Sequence variants of a minibinder against a bacterial PadR-family protein

The target was a bacterial transcription regulator PadR N-terminal domain-containing protein.

Target sequence: MTTGQIAREIHLAFWKVHILHHAEERPIYGQWLLEELRRHGFHVSPGTLYPLLARMSADGWLRAASRSKAPASPKARREFVLTARGARALTELRQQVDELHREVVREAKTKR

Starting binder sequence: DDEILSSIESVIATAKRRGNKEIESFAKSLKKEYESEVKKNGGSLSEEESTMFLFLIFLLRVLLIFAQ

Folding the sequences together gives this model.
Amino acid sequence: MTTGQIAREIHLAFWKVHILHHAEERPIYGQWLLEELRRHGFHVSPGTLYPLLARMSADGWLRAASRSKAPASPKARREFVLTARGARALTELRQQVDELHREVVREAKTKR
Amino acid sequence: DDEILSSIESVIATAKRRGNKEIESFAKSLKKEYESEVKKNGGSLSEEESTMFLFLIFLLRVLLIFAQ
């Protein structure tokens, strides 16, 4: 195990959580997601984001969806939707966020 | 205190069960650092130190979710 590998996975994990969160509400696509992540202050490039979406689909968190019968258009935007596996992961991730929030807020209130 | 140590040990056990040697190794190092910091501080951690360990445990659990 290397420290650099863990740090990289942590970085990607924040983006993955945001991706799953948005995919629950609507189909997502790369250009929209790129703008959304940048609006929240993440420094993201298309060369990083598009392969990440493809990898999340290959791992079964997302699946590609097409809005036409001819999805192979060179310029067609690829949309991704949440899978059942992705939805279960999002549920677990939200539990972890809630646990962290309770611990941090509880400690702040104790100190105040 | 015991909740932080228990949480780190839970991460170690889960990583071992899933065959994730990278996270298992990092979590074991985190346990050693936690025990060292508790000893330095006479048996307790500051709020800031506790928050840091809780955040690192959270990150490891998120990584385990995505590694399954």
């Amino acid at each position: 195990m290397t420290t650099g590998q863990i740090a990289r996975e942590i970085h990607l994990a924040f983006w993955k959580v945001h991706i799953l969160h948005h995919a629950e509400e609507r189909p997502i696509y790369g250009q929209w997601l790129l703008e959304e992540l940048r609006r929240h202050g993440f420094h993201v490039s298309p060369g990083t984001l598009y392969p990440l979406l493809a990898r999340m689909s290959a791992d079964g968190w997302l699946r590609a969806a097409s809005r036409s019968k001819a999805p192979a258009s060179p310029k067609a935007r690829r949309e991704f939707v949440l899978t059942a596996r992705g939805a279960r992961a999002l549920t677990e991730l939200r539990q972890q966020v809630d646990e962290l929030h309770r611990e941090v807020v509880r400690e702040a209130k104790t100190k105040r | 205190d015991d909740e932080i140590l228990s949480s780190i040990e839970s991460v170690i056990a889960t990583a071992k069960r899933r065959g994730n040697k990278e996270i298992e190794s990092f979590a074991k190092s985190l346990k050693k650092e936690y025990e060292s910091e508790v000893k330095k501080n006479g048996g307790s951690l500051s709020e800031e130190e506790s928050t840091m360990f809780l955040f690192l445990i959270f990150l490891l659990r998120v990584l385990l979710i995505f590694a399954q």

All structures and binding effects described here were computed, and none was measured.

Round 1 combined L59→F and V62→F: binding was predicted to deteriorate versus the starting sequence. In the binder's third helix, L59 had rested against target I10 and F14, and V62 against target L93. The variant could not be placed reliably on the target. Two aromatic rings may have been too bulky for these hydrophobic sites, although neither change was tested alone. The start remained the parent sequence, the best design so far and the basis for the next round.

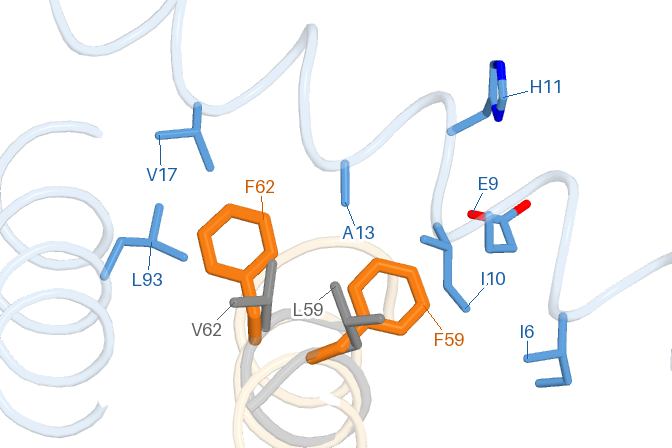
L59→F and V62→F overlaid on the parent's pose near target I6, E9, I10, H11, A13, V17 and L93, with old side chains gray, new ones orange and target residues blue. Here and below, any dashes link polar atoms that lie close in one sampled model; the discussion ignores those that don't recur across predictions.

In round 2, the predicted effect of E47→N on binding was negligible. Binder E47, in the third helix, had lain near the similarly charged target E107, whereas the neutral asparagine touched target K111. Relieving that repulsion was apparently not enough to matter, and the change was not kept.

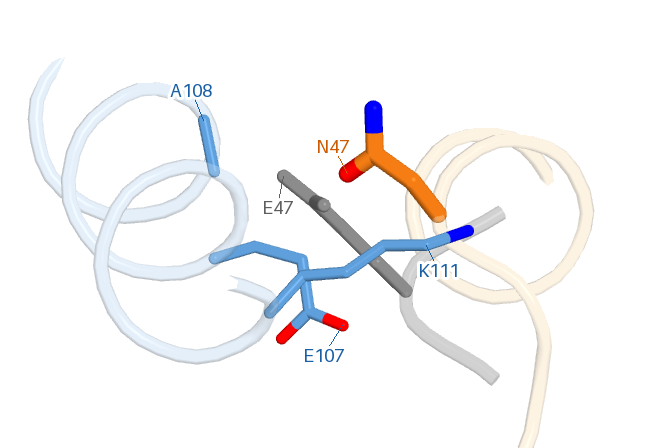
E47→N with target E107, A108 and K111.

Round 3 paired S25→E with L59→F, a losing combination for predicted binding. Binder S25, in the second helix, had made no consistent contact with the target, while L59 had met target I10 and F14. Again no dependable bound arrangement emerged. The recurrence of F59 suggested that its ring fitted poorly, though an effect of the new glutamate could not be excluded. Both changes were dropped.

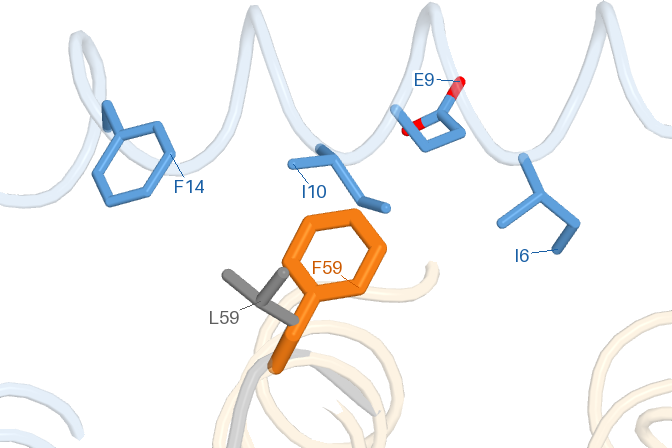
L59→F overlaid on the parent's pose, with target I6, E9, I10 and F14.

Carrying L54→Y in round 4, the binder was predicted to bind better than the parent sequence. This third-helix position lay against target E103 both before and after. Tyrosine, with a broad ring and a polar hydroxyl, may have suited that charged surface better than leucine. Elsewhere, binder E47 gained contact with target A108, binder E3 approached the like charge of target E107, and binder L63 lost contact with target I10. Y54 was carried forward.

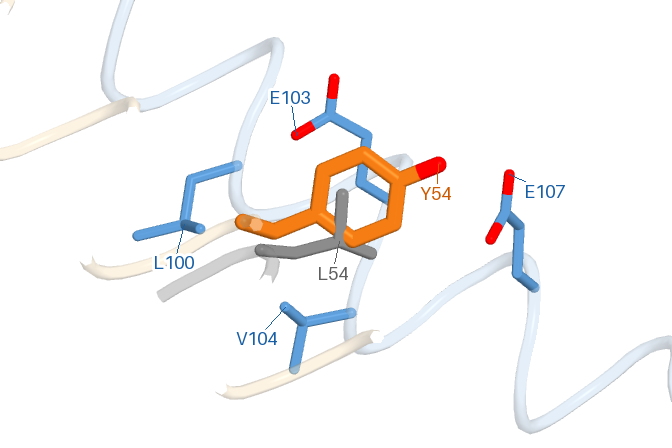
L54→Y with target L100, E103, V104 and E107.

Relative to the parent sequence, S7→K in round 5 made the modelled interaction stronger. The serine, in the binder's first helix, had no stable partner on the target. The longer, positively charged lysine formed salt bridges with target E99 and E103, which presumably outweighed its proximity to the positive target R102. K7 joined Y54 in the parent sequence.

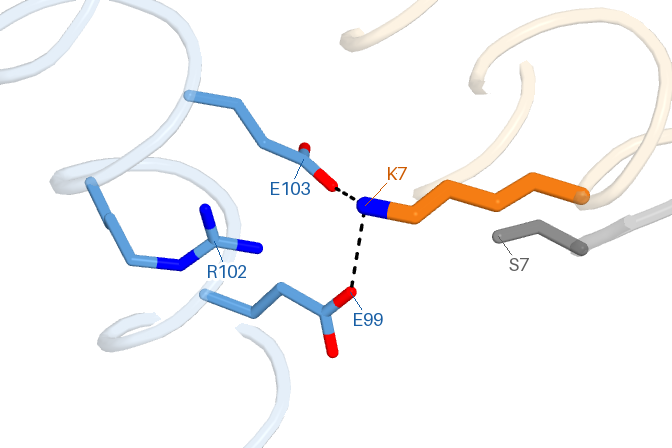
S7→K with target E99, R102 and E103.

Round 6 combined K7→S and V62→M: predicted binding deteriorated sharply. Restoring serine removed the salt bridges to target E99 and E103. Binder M62 kept valine's contact with target L93 and also reached A13 and F14, while binder Q68 settled against target R85. The lost charge pairing probably explained part of the decline, and the longer methionine may have crowded its site despite touching more of the target. Neither change was retained.

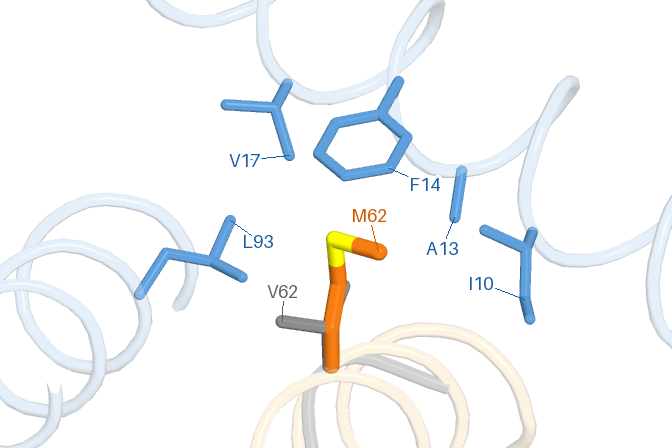
V62→M with target I10, A13, F14, V17 and L93.

In round 7, the computed effect of K7→A was a decrease in binding. Alanine offered nothing in place of the salt bridges to target E99 and E103. Packing also shifted: binder L59 and V62 gained target E9 and A13, respectively, while binder L63 lost target E9 and binder F66 lost target A13 and V17. With both serine and alanine faring worse than lysine, a long positive side chain appeared useful here, and K7 stayed.

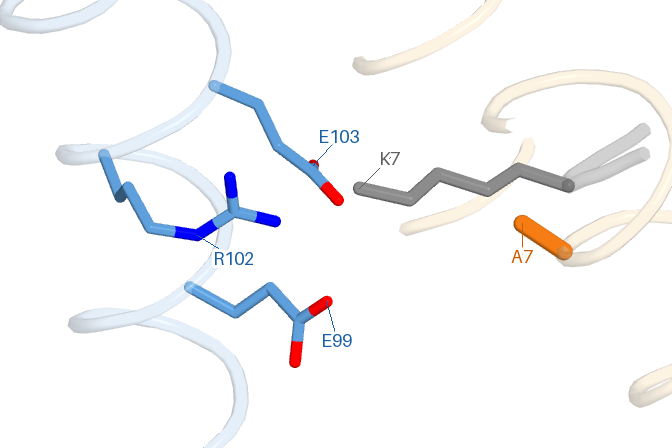
K7→A with target E99, R102 and E103.

Round 8 tested S50→K, which was neutral for predicted binding. Binder S50, in the third helix, had not engaged the target consistently, and the lysine found only the nearby like charge of target K111. Unlike the lysine at position 7, it gained no acidic partner, which may be why it brought no benefit. The parent sequence was unchanged.

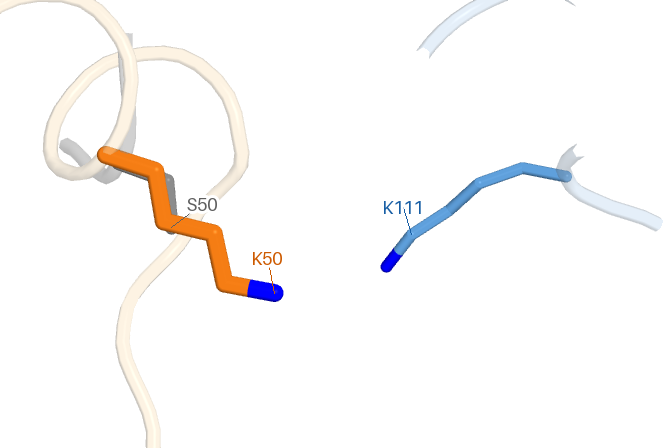
S50→K with target K111.

Carrying F66→M in round 9, the binder was expected to bind better than the parent sequence. Near the end of the third helix, F66 had touched target A13, K16, V17, L20, W61 and L93, whereas methionine touched only K16 and W61. At the same time, binder F55 gained packing against target I10, F14 and V104, and binder L63 lost target E9. The slimmer, more flexible side chain may have let the helix seat better around F55, at the cost of local contacts. M66 was carried forward.

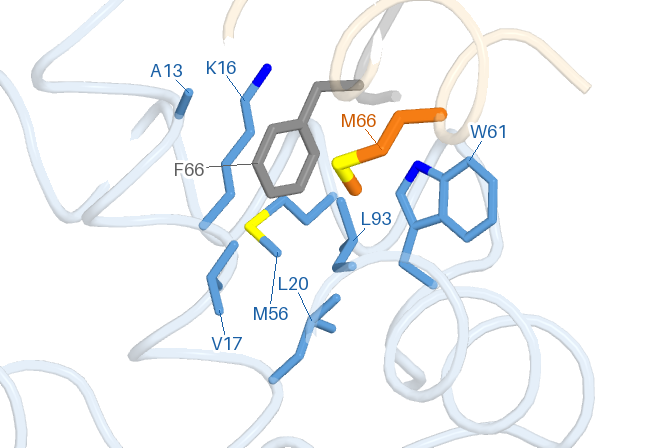
F66→M with target A13, K16, V17, L20, M56, W61 and L93.

Relative to the parent sequence, F58→D in round 10 made the predicted interaction far weaker. Binder F58 had projected from the middle of the third helix into a site lined by target F14, Q96, V97 and L100. With aspartate, the binder had no well-defined position on the target. The change probably left a cavity and introduced a charge that would be costly to bury among mostly nonpolar groups. F58 was retained.

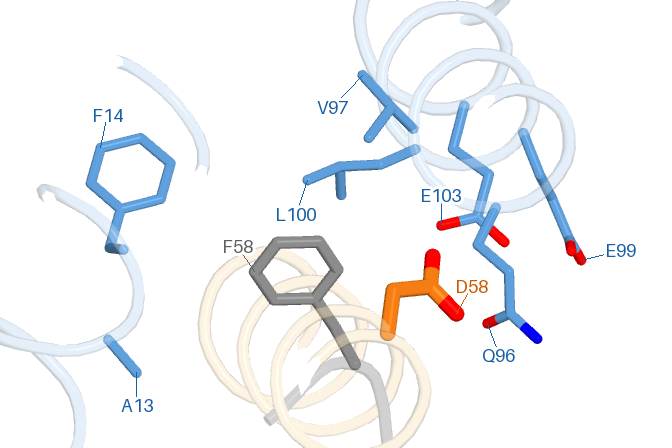
F58→D with target A13, F14, Q96, V97, E99, L100 and E103.

Round 11 introduced I65→V: modelled binding deteriorated greatly. Both residues, late in the binder's third helix, lay against target A89, E92 and L93, so the contacts did not explain the loss. Valine is one carbon smaller and may have filled the same site less snugly. The change was discarded.

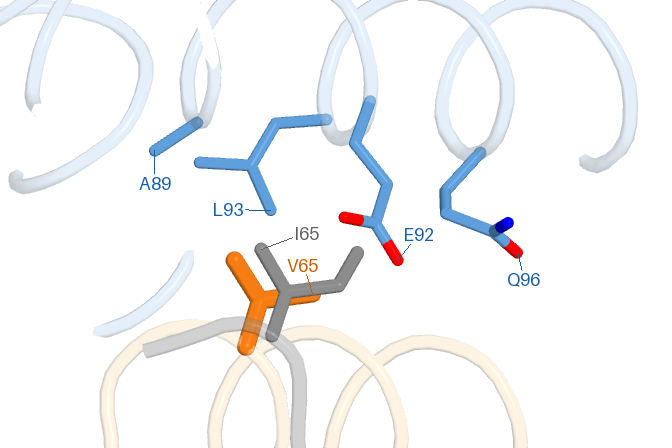
I65→V with target A89, E92, L93 and Q96.

In round 12, E47→S produced essentially no difference in predicted binding. The side chain exchanged contact with target A108 for contact with K111, and binder E3 no longer lay near target E107. As with asparagine in round 2, removing the negative charge at position 47 seemed insufficient by itself, and the parent sequence kept E47.

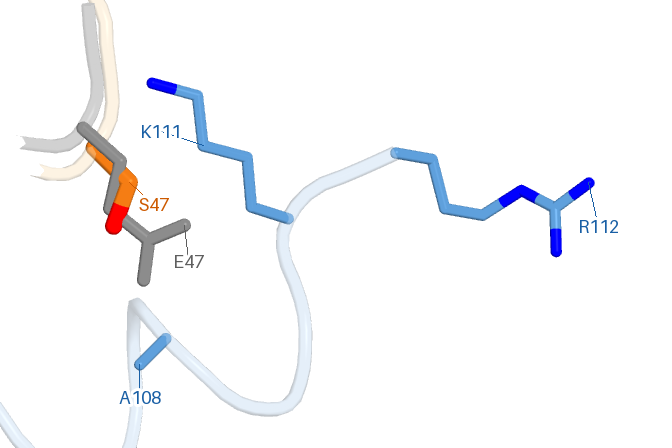
E47→S with target A108, K111 and R112.

Round 13 joined F55→Y with I65→W, a pair that lost heavily in predicted binding. Binder F55 had nestled among target I10, F14, L100 and V104, and binder I65 against target A89, E92 and L93. No trustworthy model of the variant complex was obtained. A hydroxyl in the hydrophobic site at position 55, a bulky indole at position 65, or both could have been responsible. Neither was kept.

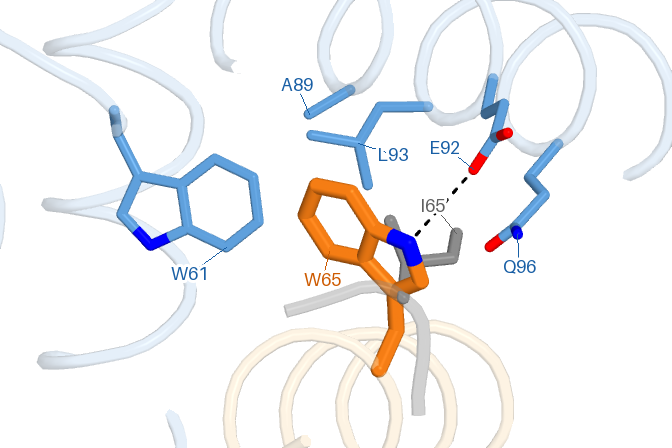
I65→W with target W61, A89, E92, L93 and Q96.

Carrying F58→Y in round 14, the binder was predicted to bind far worse than the parent sequence. Tyrosine still met target Q96, V97 and L100 but no longer touched F14. Binder E3 also lost a salt bridge to target R102, and binder K7 was no longer close to that arginine. Together with round 10, this suggested that the site tolerated polar groups poorly, even a single hydroxyl on an otherwise identical ring. F58 again stayed.

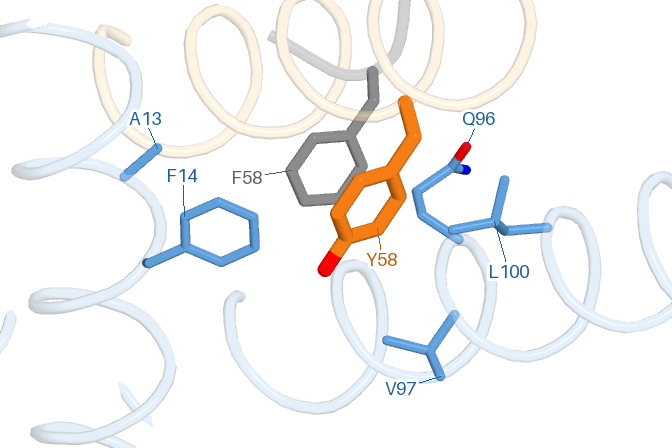
F58→Y with target A13, F14, Q96, V97 and L100.

Relative to the parent sequence, E47→S together with T51→V in round 15 made the computed interaction stronger. In place of the glutamate's contact with target A108, binder S47 lay against target E107 and K111 and formed hydrogen bonds to E107 and the backbone of R112. One helical turn along, binder position 51 shifted from target V104 to E107. Binder S50 also reached E107, and binder L45, in the preceding loop, made a backbone hydrogen bond to target R112. Binder E3 switched its salt bridge from target R102 to R106, and the like-charge pairings of binder E3 with target E107 and binder K7 with target R102 disappeared.

Because E47→S alone had been neutral, the gain appeared to require V51, acting either by itself or with the serine. Replacing threonine's hydroxyl with a methyl group may have repositioned this end of the helix so that the polar contacts could form. Both changes were carried forward.

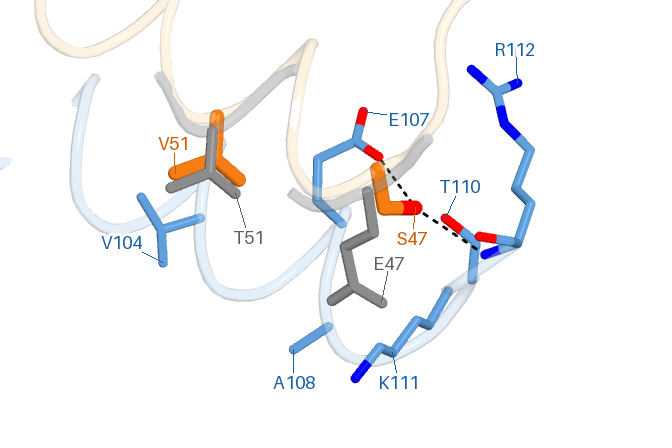
E47→S and T51→V with target V104, E107, A108, T110, K111 and R112.

Round 16 repeated I65→V on the new parent sequence: predicted binding again deteriorated greatly. Contacts with target A89, E92 and L93 persisted, but distant ones were lost, namely the salt bridge from binder E3 to target R106 and the hydrogen bonds from binder L45 and S47 to target R112 and E107, respectively. Binder E3 also came near the like charge of target E99. A large loss in two backgrounds suggested that isoleucine's exact fit mattered, and I65 was retained.

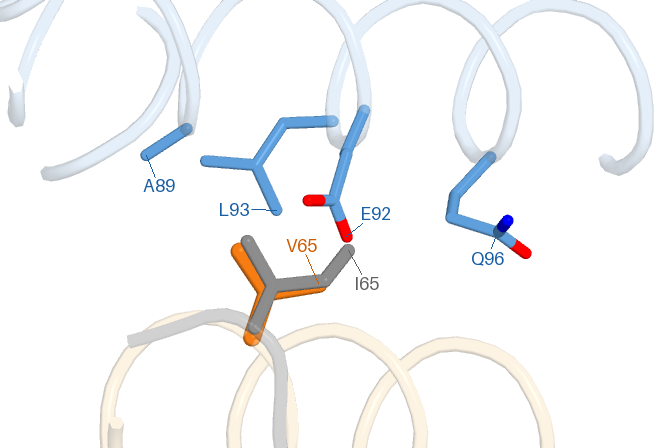
I65→V with target A89, E92, L93 and Q96.

In round 17, the predicted effect of S50→V with L59→Q was a decrease in binding. Binder V50 touched target E107, as serine had. Binder L59 had lain against target E9 and I10, whereas glutamine met I10, A13 and F14 and formed a hydrogen bond to the I10 backbone. Binder L45 and S47 both lost their hydrogen bonds to target R112. Burying a polar amide may have cost more than its hydrogen bond returned, or V50 may have disturbed the neighboring polar contacts. The two changes were not separated, and neither was kept.

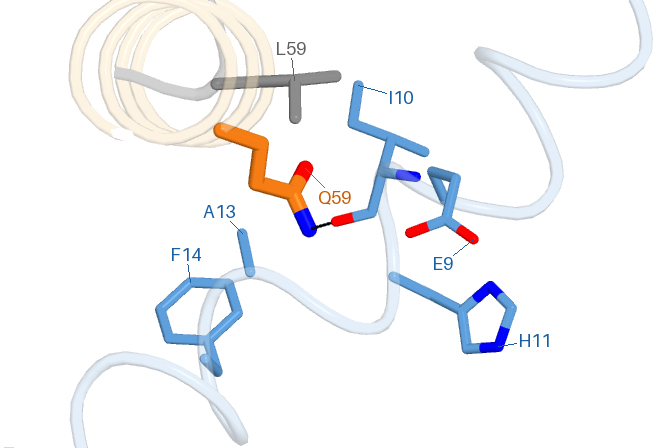
L59→Q with target E9, I10, H11, A13 and F14.

The best design overall was that of round 15, which carried S7→K, E47→S, T51→V, L54→Y and F66→M. It was predicted to bind far better than the start, and its interface was modelled with confidence.

Final binder sequence: DDEILSKIESVIATAKRRGNKEIESFAKSLKKEYESEVKKNGGSLSSEESVMFYFLIFLLRVLLIMAQ

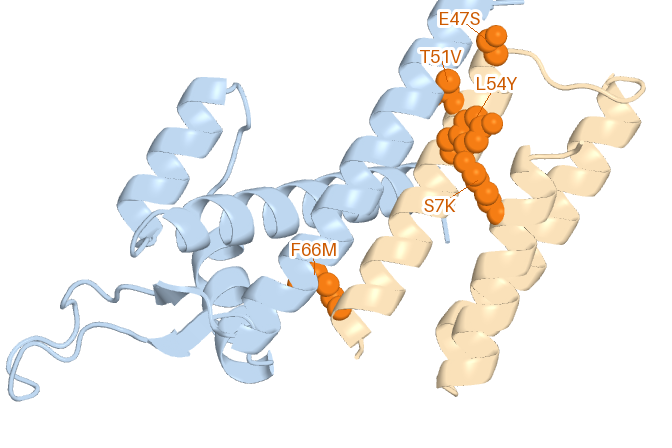
The whole final complex, with the target pale blue, the binder pale orange and the side chains that differ from the start shown as orange spheres.

Taken together, the predictions favored a closely fitted nonpolar face on the binder's third helix. Phenylalanines at positions 55 and 58 together covered target I10, F14, Q96, V97 and L100. Aliphatic side chains continued the face, with binder L59 on target E9 and I10, binder V62 on target A13 and L93, and binder I65 on target A89, E92 and L93. At position 66, methionine was preferred to phenylalanine and lay against target K16, W61 and L93 in the final model.

Around this core, the predictions favored partners for the target's charged residues: lysine at position 7 for target E99 and E103, tyrosine at position 54 for target E103, R106 and E107, and serine at position 47 together with valine at position 51 near target E107. Binder E3 and R61 added salt bridges to target R106 and E99, respectively, but were never varied. The predictions argued most clearly against a charge or hydroxyl at position 58, shortening I65 to valine, and removing K7. Larger side chains at positions 59, 62 and 65, and more polar ones at 55 and 59, were also disfavored, although each was tested only alongside another change.